# A nanobody against the helix and strand of a phage XkdN-like protein

The nanobody covers a surface of the phage XkdN-like protein where a helix lies beside a β-strand, forming a hydrophobic patch bordered by charged residues. All structures and binding effects described here are computed, and none is measured.

Target sequence: MLITGDMLLENSKKINSDKREKIKIYIKELDGDLECELLNKEDYLDLILSKEKDKDLEVIYNSCSIFRDDRLIEKLGCKSNPVSVVSKVLKDPTIYRLADLILVASGYGEKDLVSIVEETKN

Starting nanobody: EVQLVESGGGLVQPGGSLTLSCAASGSTFSLYFMAWYRQAPGKKRELVAGILDDGLEAYMDSVKGRFTISRDNAKNSVYLQMNSLRAEDTAVYYCAARESRSDGRFYWGQGTLVTVSS

Here is the predicted structure of the unmutated complex.
């Protein structure tokens, strides 16, 4: 079947929709599942460009909406630096592994595509 | 250099089970990250489950509770136990690994086909 203009418009909408995939990660320290969103390209670029103090906290804060709760942030005294709320409720080893898992699971997604582009330029 | 070989794919009826296995060679240490991805026809490759070298696991929502990832660090192997299979689980399943925290390369297997059909 020939490709139609409507098929192209539909595919354009899918490409431009930057929906994050959701994953669940069991956190032994809390004996529970944490729901996180994988980082999309825009999220990853923002992470690289930020004048971060601790990239691991930034990854977790932006990936896991439960930490972006204004009441939690206020109760833990983090209004001046909301990202630090993560360090108030998780131990450093958990933070390190969780941030790494979110990053690698996000794949910065298109590593196969980047490798293919690099190979064709040779 | 790390090489990944998948096995265990096949045809299974809805509600059935399969175990996928992936053996890695070419590394003397446990791989940092091992995972299963899948790609159905016409769809983007997506993460199914991943596991770090200390056992921290992640699952996509649609498989949580049905699939279990595990790894054997001594054998550098990763497994995916798939239970309660559904037609939408039909895809080519790829083993993937990242050798170390600092190495940005992902290694990919050739894939193994899982077909869930009556």
């Amino acid at each position: 079947m020939l490709i139609t203009g409507d098929m192209l418009l539909e595919n354009s909408k899918k490409i431009n929709s930057d929906k994050r995939e959701k994953i669940k990660i069991y956190i032994k320290e809390l004996d529970g599942d944490l729901e996180c969103e994988l980082l999309n390209k825009e999220d990853y670029l923002d992470l690289i460009l930020s004048k971060e103090k601790d990239k691991d906290l930034e990854v977790i804060y932006n990936s896991c909406s439960i930490f972006r709760d204004d009441r939690l942030i206020e109760k833990l005294g983090c209004k001046s630096n909301p990202v630090s709320v993560v360090s108030k409720v998780l131990k450093d080893p958990t933070i390190y592994r969780l941030a790494d898992l979110i990053l690698v699971a996000s794949g910065y997604g298109e590593k196969d595509l980047v490798s293919i582009v690099e190979e064709t330029k040779n | 250099e790390v090489q990944l070989v998948e096995s265990g794919g096949g045809l299974v009826q809805p509600g059935g089970s399969l175990t996928l296995s992936c053996a890695a060679s070419g590394s003397t240490f446990s791989l940092y990250f091992m995972a299963w991805y899948r790609q159905a026809p016409g769809k983007k490759r997506e993460l199914v489950a991943g596991i770090l070298d200390d056992g921290l696991e992640a699952y996509m929502d649609s498989v949580k509770g049905r699939f279990t990832i595990s790894r054997d660090n001594a054998k550098n192997s990763v497994y995916l136990q798939m239970n309660s299979l559904r037609a939408e689980d039909t895809a080519v399943y790829y083993c993937a690994a990242r050798e170390s925290r600092s190495d940005g390369r992902f290694y990919w297997g050739q894939g193994t086909l899982v077909t869930v059909s009556s």

Numbering is sequential along each chain and follows no antibody scheme. On the target, the helix presents R97, D100, L101, V104 and A105, and the strand runs from K22 to Y26. Each step mutates the working design, the best nanobody so far, and is judged against it. Mutations are discarded unless described as kept.

## The loops over the helix

Step 1 makes D53→G/L56→T in CDR2. Binder D53 forms a salt bridge with target R97, while L56 rests against target I25, R97 and L101. The predicted effect is to weaken binding greatly. The variant has no reliable placement, so its contacts are unknown. Losing a charge pair and shrinking a hydrophobic side chain could each contribute.

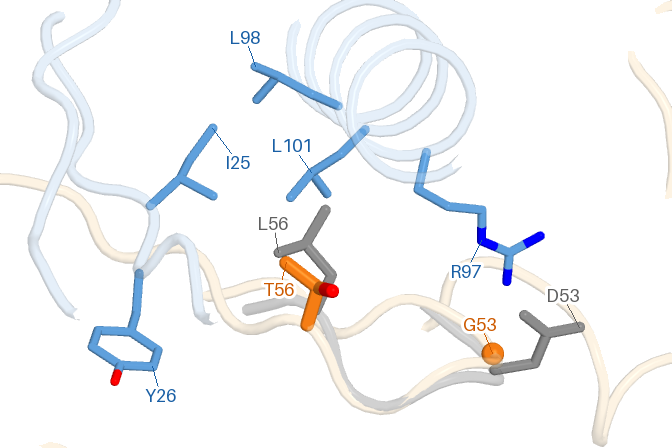
D53→G/L56→T near target I25, R97 and L101, with old side chains in gray, new ones in orange and target residues in blue. Only one of the repeated predictions is pictured each time, with dashes for its possible hydrogen bonds; a bond that most other predictions lack is treated as absent in the text.

Step 2 makes F33→Y in CDR1, where the phenylalanine lies on target L101, V104 and A105. Under this variant, interaction with the target is predicted to be favoured, and the mutation is kept. Tyrosine covers the same residues. Elsewhere, binder R98 gains a hydrogen bond to the backbone of target Y108, and binder D54 stops packing against target R97. The hydroxyl adds polarity without sacrificing the ring, and may help the neighbouring CDR3 settle.

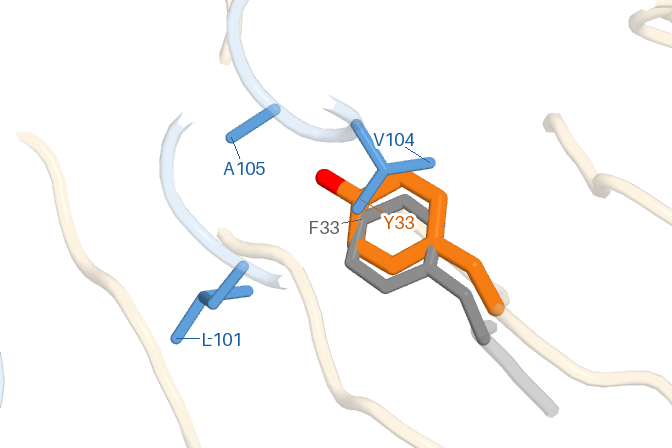
F33→Y beside target L101, V104 and A105.

Step 3 makes L56→I/R98→Y. Binder L56 touches target I25, R97 and L101, and R98, in CDR3, lies against target V104 while bonding to the Y108 backbone. The variant's computed affinity drops sharply, and no dependable complex emerges. Isoleucine branches closer to the backbone than leucine, and tyrosine lacks arginine's charge and flexibility, so either could spoil the fit.

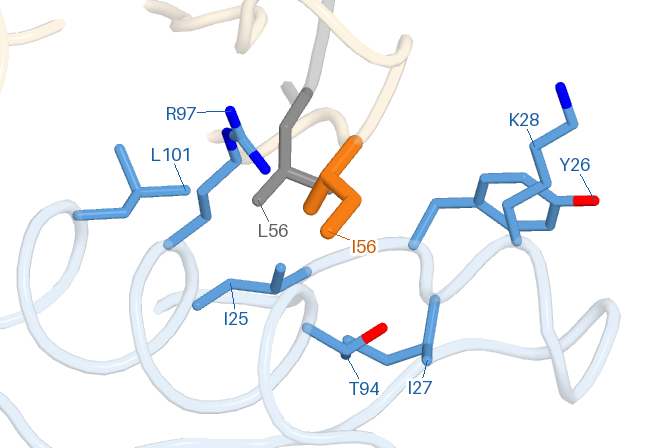
L56→I among target I25, Y26, R97 and L101.

Step 4 makes R98→S alone, replacing the same arginine that reaches target V104 and Y108. Next to the working design, the variant is predicted to bind far worse. Serine only grazes V104, the hydrogen bond is gone, and binder F106 loses its contact with target G107. The position appears to need arginine's reach, with an aliphatic stem for packing and a tip that donates hydrogen bonds.

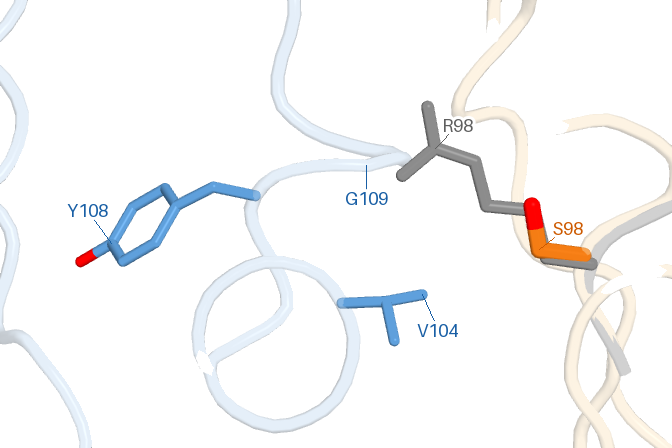
R98→S with target V104, Y108 and G109.

## CDR2 between strand and helix, and the CDR3 flank

Step 5 makes E57→V/G104→D. Binder E57 only brushes target K24, I25, Y26 and L101, and binder G104 shares a backbone hydrogen bond with target E110. Predicted affinity is roughly maintained, and the working design stays unchanged. V57 is just as peripheral, while D104 lacks the backbone bond and sits near the like-charged target D112. Both sites may be tolerant, or a gain at one may offset a loss at the other.

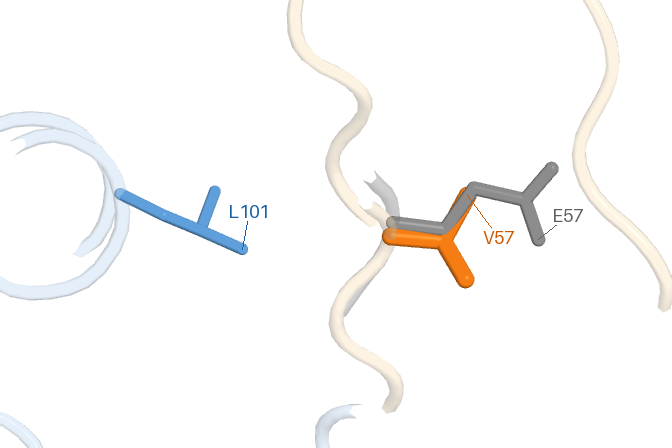
E57→V near target L101.

Step 6 makes A58→N/F106→Y. Binder A58 sits against target I25 and L101, and F106 contacts target V104, G107, G109 and E110. The modelled effect is a severe weakening of binding, with no trustworthy pose. Both mutations add polar groups to nonpolar side chains that pack on the target, and burying such groups without partners may be costly.

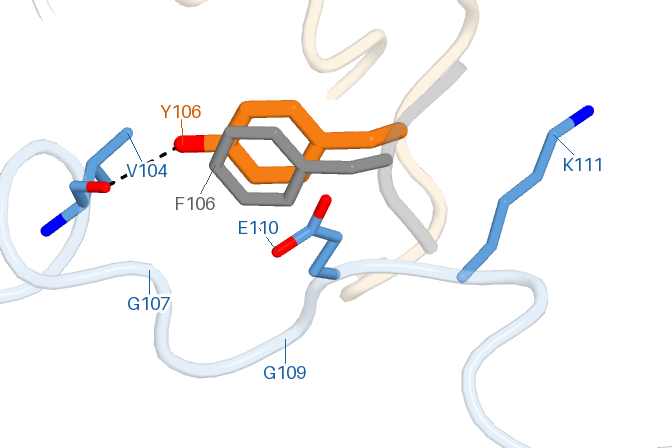
F106→Y alongside target V104, G107, G109 and E110.

Step 7 makes A58→V/R98→M, altering the alanine on target I25 and L101 and the arginine on target V104 and Y108. Interaction is expected to be strongly disfavoured, and the nanobody cannot be placed with confidence. Methionine cannot supply arginine's hydrogen bond, and valine may crowd the space between strand and helix. Their shares of the loss cannot be separated.

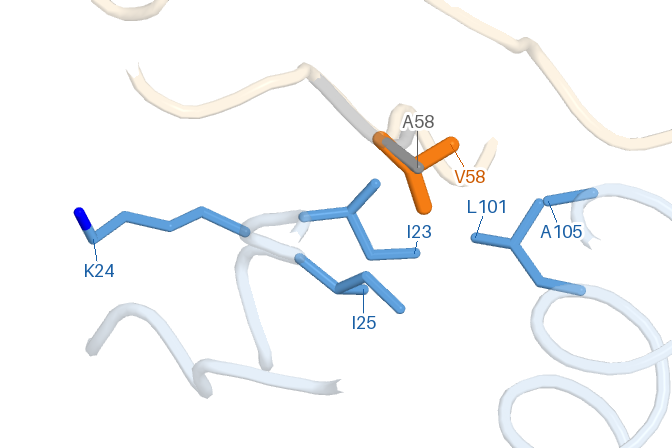
A58→V amid target I23, I25, L101 and A105.

Step 8 makes L52→Y/A58→S. Both original residues touch target L101, and A58 also meets target I25. Computed affinity falls steeply, leaving the bound arrangement uncertain. Tyrosine may be too bulky against the helix, or serine, although small, too polar for its hydrophobic neighbours.

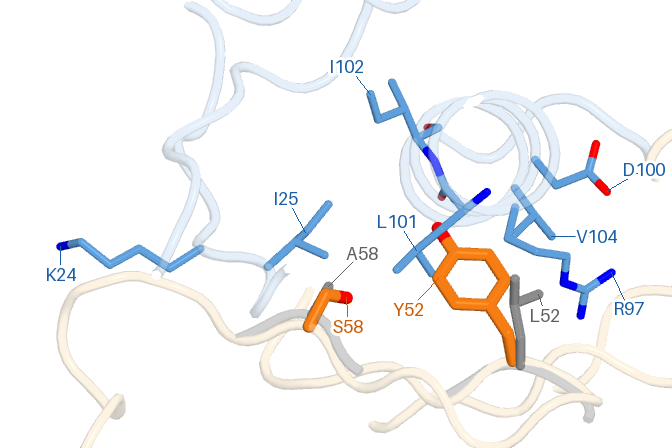
L52→Y/A58→S with target I25, R97, L101 and V104.

Step 9 makes L56→W/G104→Q. The leucine spans target I25, R97 and L101, and the glycine bonds to the backbone of target E110. Compared with the working design, the variant is predicted to bind much worse, and it yields no credible pose. Because binder position 104 accepts aspartate in step 5, the large tryptophan is the likelier cause, though it is not tested alone.

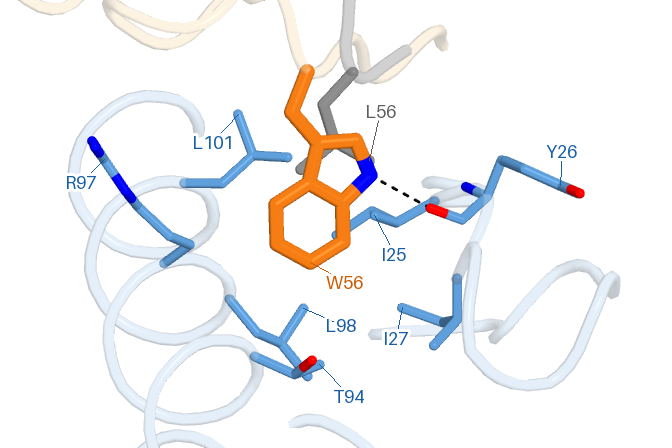
L56→W beside target I25, Y26, R97 and L101.

## CDR1 on the helix and the strand edge

Step 10 makes Y32→H in CDR1. The tyrosine hydrogen-bonds to target D100 and packs against both D100 and V104. Predicted affinity decreases. Histidine retains the hydrogen bond but loses the packing, which suggests that coverage by the larger, less polar ring matters more than the bond.

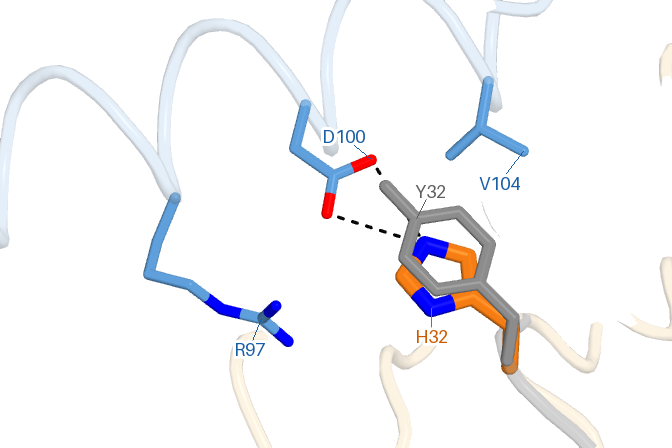
Y32→H near target R97, D100 and V104.

Step 11 makes Y32→F/Y59→H. Binder Y32 has the same contacts with target D100 and V104, and Y59 pairs its backbone with that of target K24. The predicted effect is to strengthen binding, and both mutations are kept. F32 gives up the hydrogen bond but preserves the packing, while H59 maintains the backbone pairing. Binder D61 gains a backbone bond with target K22, and binder R101 a salt bridge with target E110. The result fits a preference for packing at position 32, although neither mutation can be credited alone.

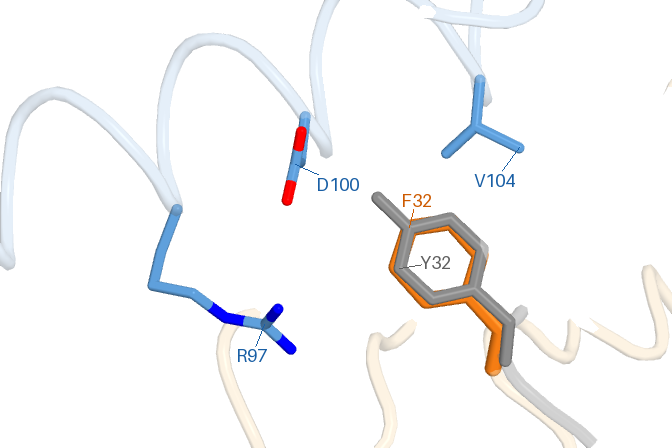
Y32→F near target R97, D100 and V104.

Step 12 makes L52→I/E57→D. Binder L52 lies on target R97 and L101, while E57 skims target K24 to Y26 and L101. Under this variant, interaction is predicted to be heavily disfavoured. I52 has the same partners, and D57 adds a backbone bond with target Y26. Binder F32 shifts from target V104 to Y96 and R97, target A105 trades binder Y33 for L47, and binder E46 is no longer near the like-charged target E21. These mixed changes do not explain so large a loss.

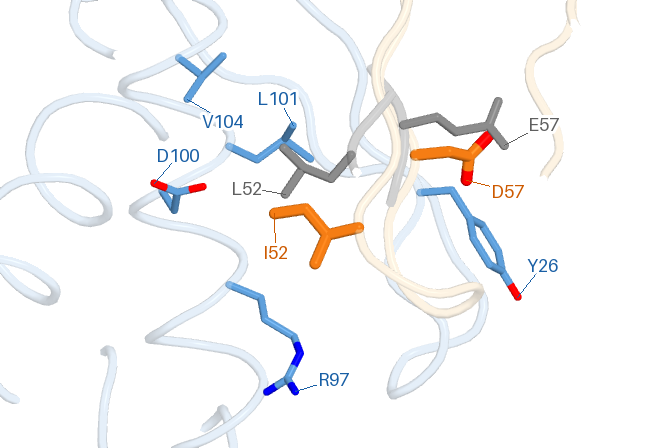
L52→I/E57→D with target Y26, R97, L101 and V104.

Step 13 makes E57→A/H59→Y, replacing the glutamate that skims the target strand and restoring tyrosine opposite target K24. The variant's computed affinity increases, and both mutations are kept. A57 still makes only glancing contact, and Y59 forms the same backbone bond, so the contacts leave the gain unexplained.

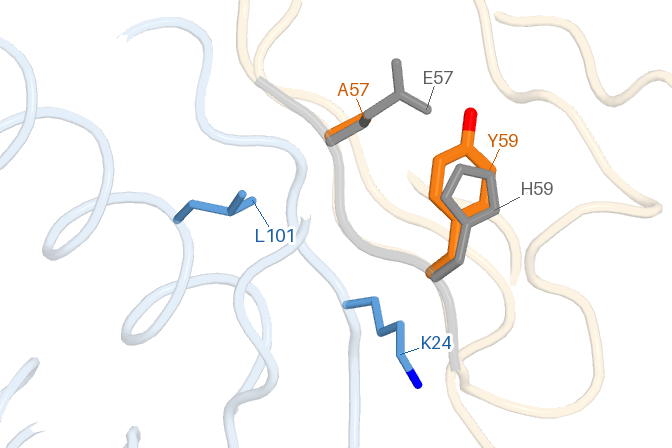
E57→A/H59→Y beside target K24 and L101.

## The hydrophobic patch and its acidic border

Step 14 makes A58→E/R101→K. Binder A58 now nestles against target I23, I25 and L101. Binder R101 leans on target D100 and forms salt bridges with D100 and E110. Next to the working design, the variant is expected to bind far worse, and its position on the target is unresolved. Burying a carboxylate among hydrophobic residues is a plausible cause, though lysine may also span the two acids less well than arginine.

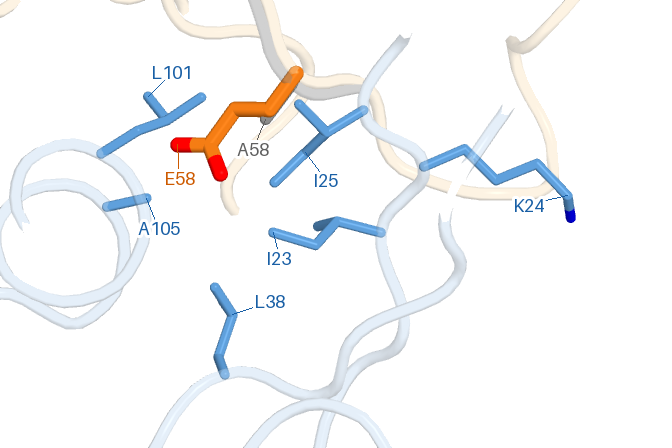
A58→E among target I23, I25, L38 and L101.

Step 15 makes Y33→D/G104→P. Binder Y33 covers target L101, V104 and A105, while binder G104 now has only marginal contact with target D112. The modelled effect is to weaken binding greatly, and no reliable complex results. Aspartate would replace a ring with a charge on the nonpolar helix face, and proline could distort CDR3.

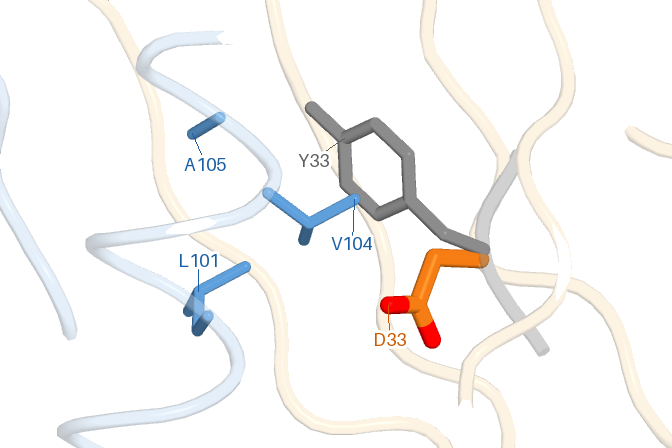
Y33→D with target L101, V104 and A105.

Step 16 makes A58→M alone, at the alanine touching target I23, I25 and L101. Interaction is predicted to be strongly disfavoured, with no convincing pose. Since methionine is itself hydrophobic, the likely problem is size. A tight, nonpolar site would also fit the losses with asparagine, valine, serine and glutamate, though each of those comes with a second mutation.

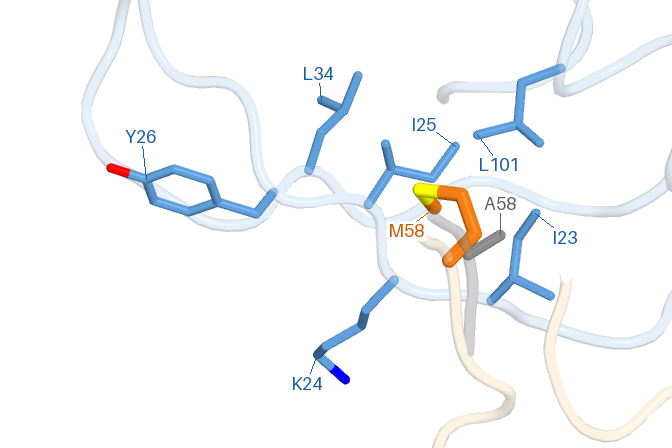
A58→M amid target I23, I25, L34 and L101.

## The interface as a whole

The best design comes from step 13 and carries Y32→F/F33→Y/E57→A, with position 59 back at its original tyrosine. It is predicted to bind far better than the starting nanobody, and its interface is modelled with confidence.

Final nanobody: EVQLVESGGGLVQPGGSLTLSCAASGSTFSLFYMAWYRQAPGKKRELVAGILDDGLAAYMDSVKGRFTISRDNAKNSVYLQMNSLRAEDTAVYYCAARESRSDGRFYWGQGTLVTVSS

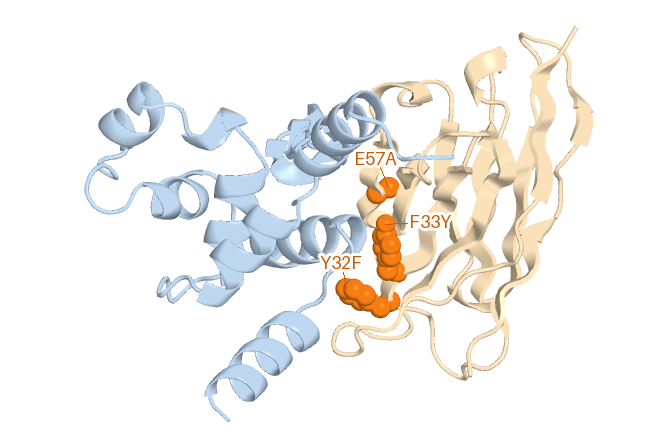
The final complex, with the target in pale blue, the binder in pale orange and side chains that differ from the start as orange spheres.

The predictions favour a binder that covers target I25, L101 and V104 with closely fitting side chains. In CDR1, that means aromatic rings, with phenylalanine at 32 and tyrosine at 33. In CDR2, it means a small, nonpolar alanine at 58 and probably leucines at 52 and 56, although the leucines are changed only in paired mutations.

Around this centre, the models favour arginine at binder position 98, which packs against target V104, bonds to the Y108 backbone and, in the final design, pairs with D112. Complementary charges line the rim: binder D53 and D54 meet target R97, binder R101 meets target D100 and E110, and binder D61 and K64 meet target K24 and D33, respectively. Binder positions 59 and 61 hold the target strand through their backbones, and the peripheral position 57 accommodates alanine.

The predictions argue against added bulk or polarity at binder position 58, a short side chain at 98, histidine at 32 and probably a negative charge at 33. Even conservative CDR2 changes call for caution, since an added hydrogen bond there can accompany much weaker predicted binding.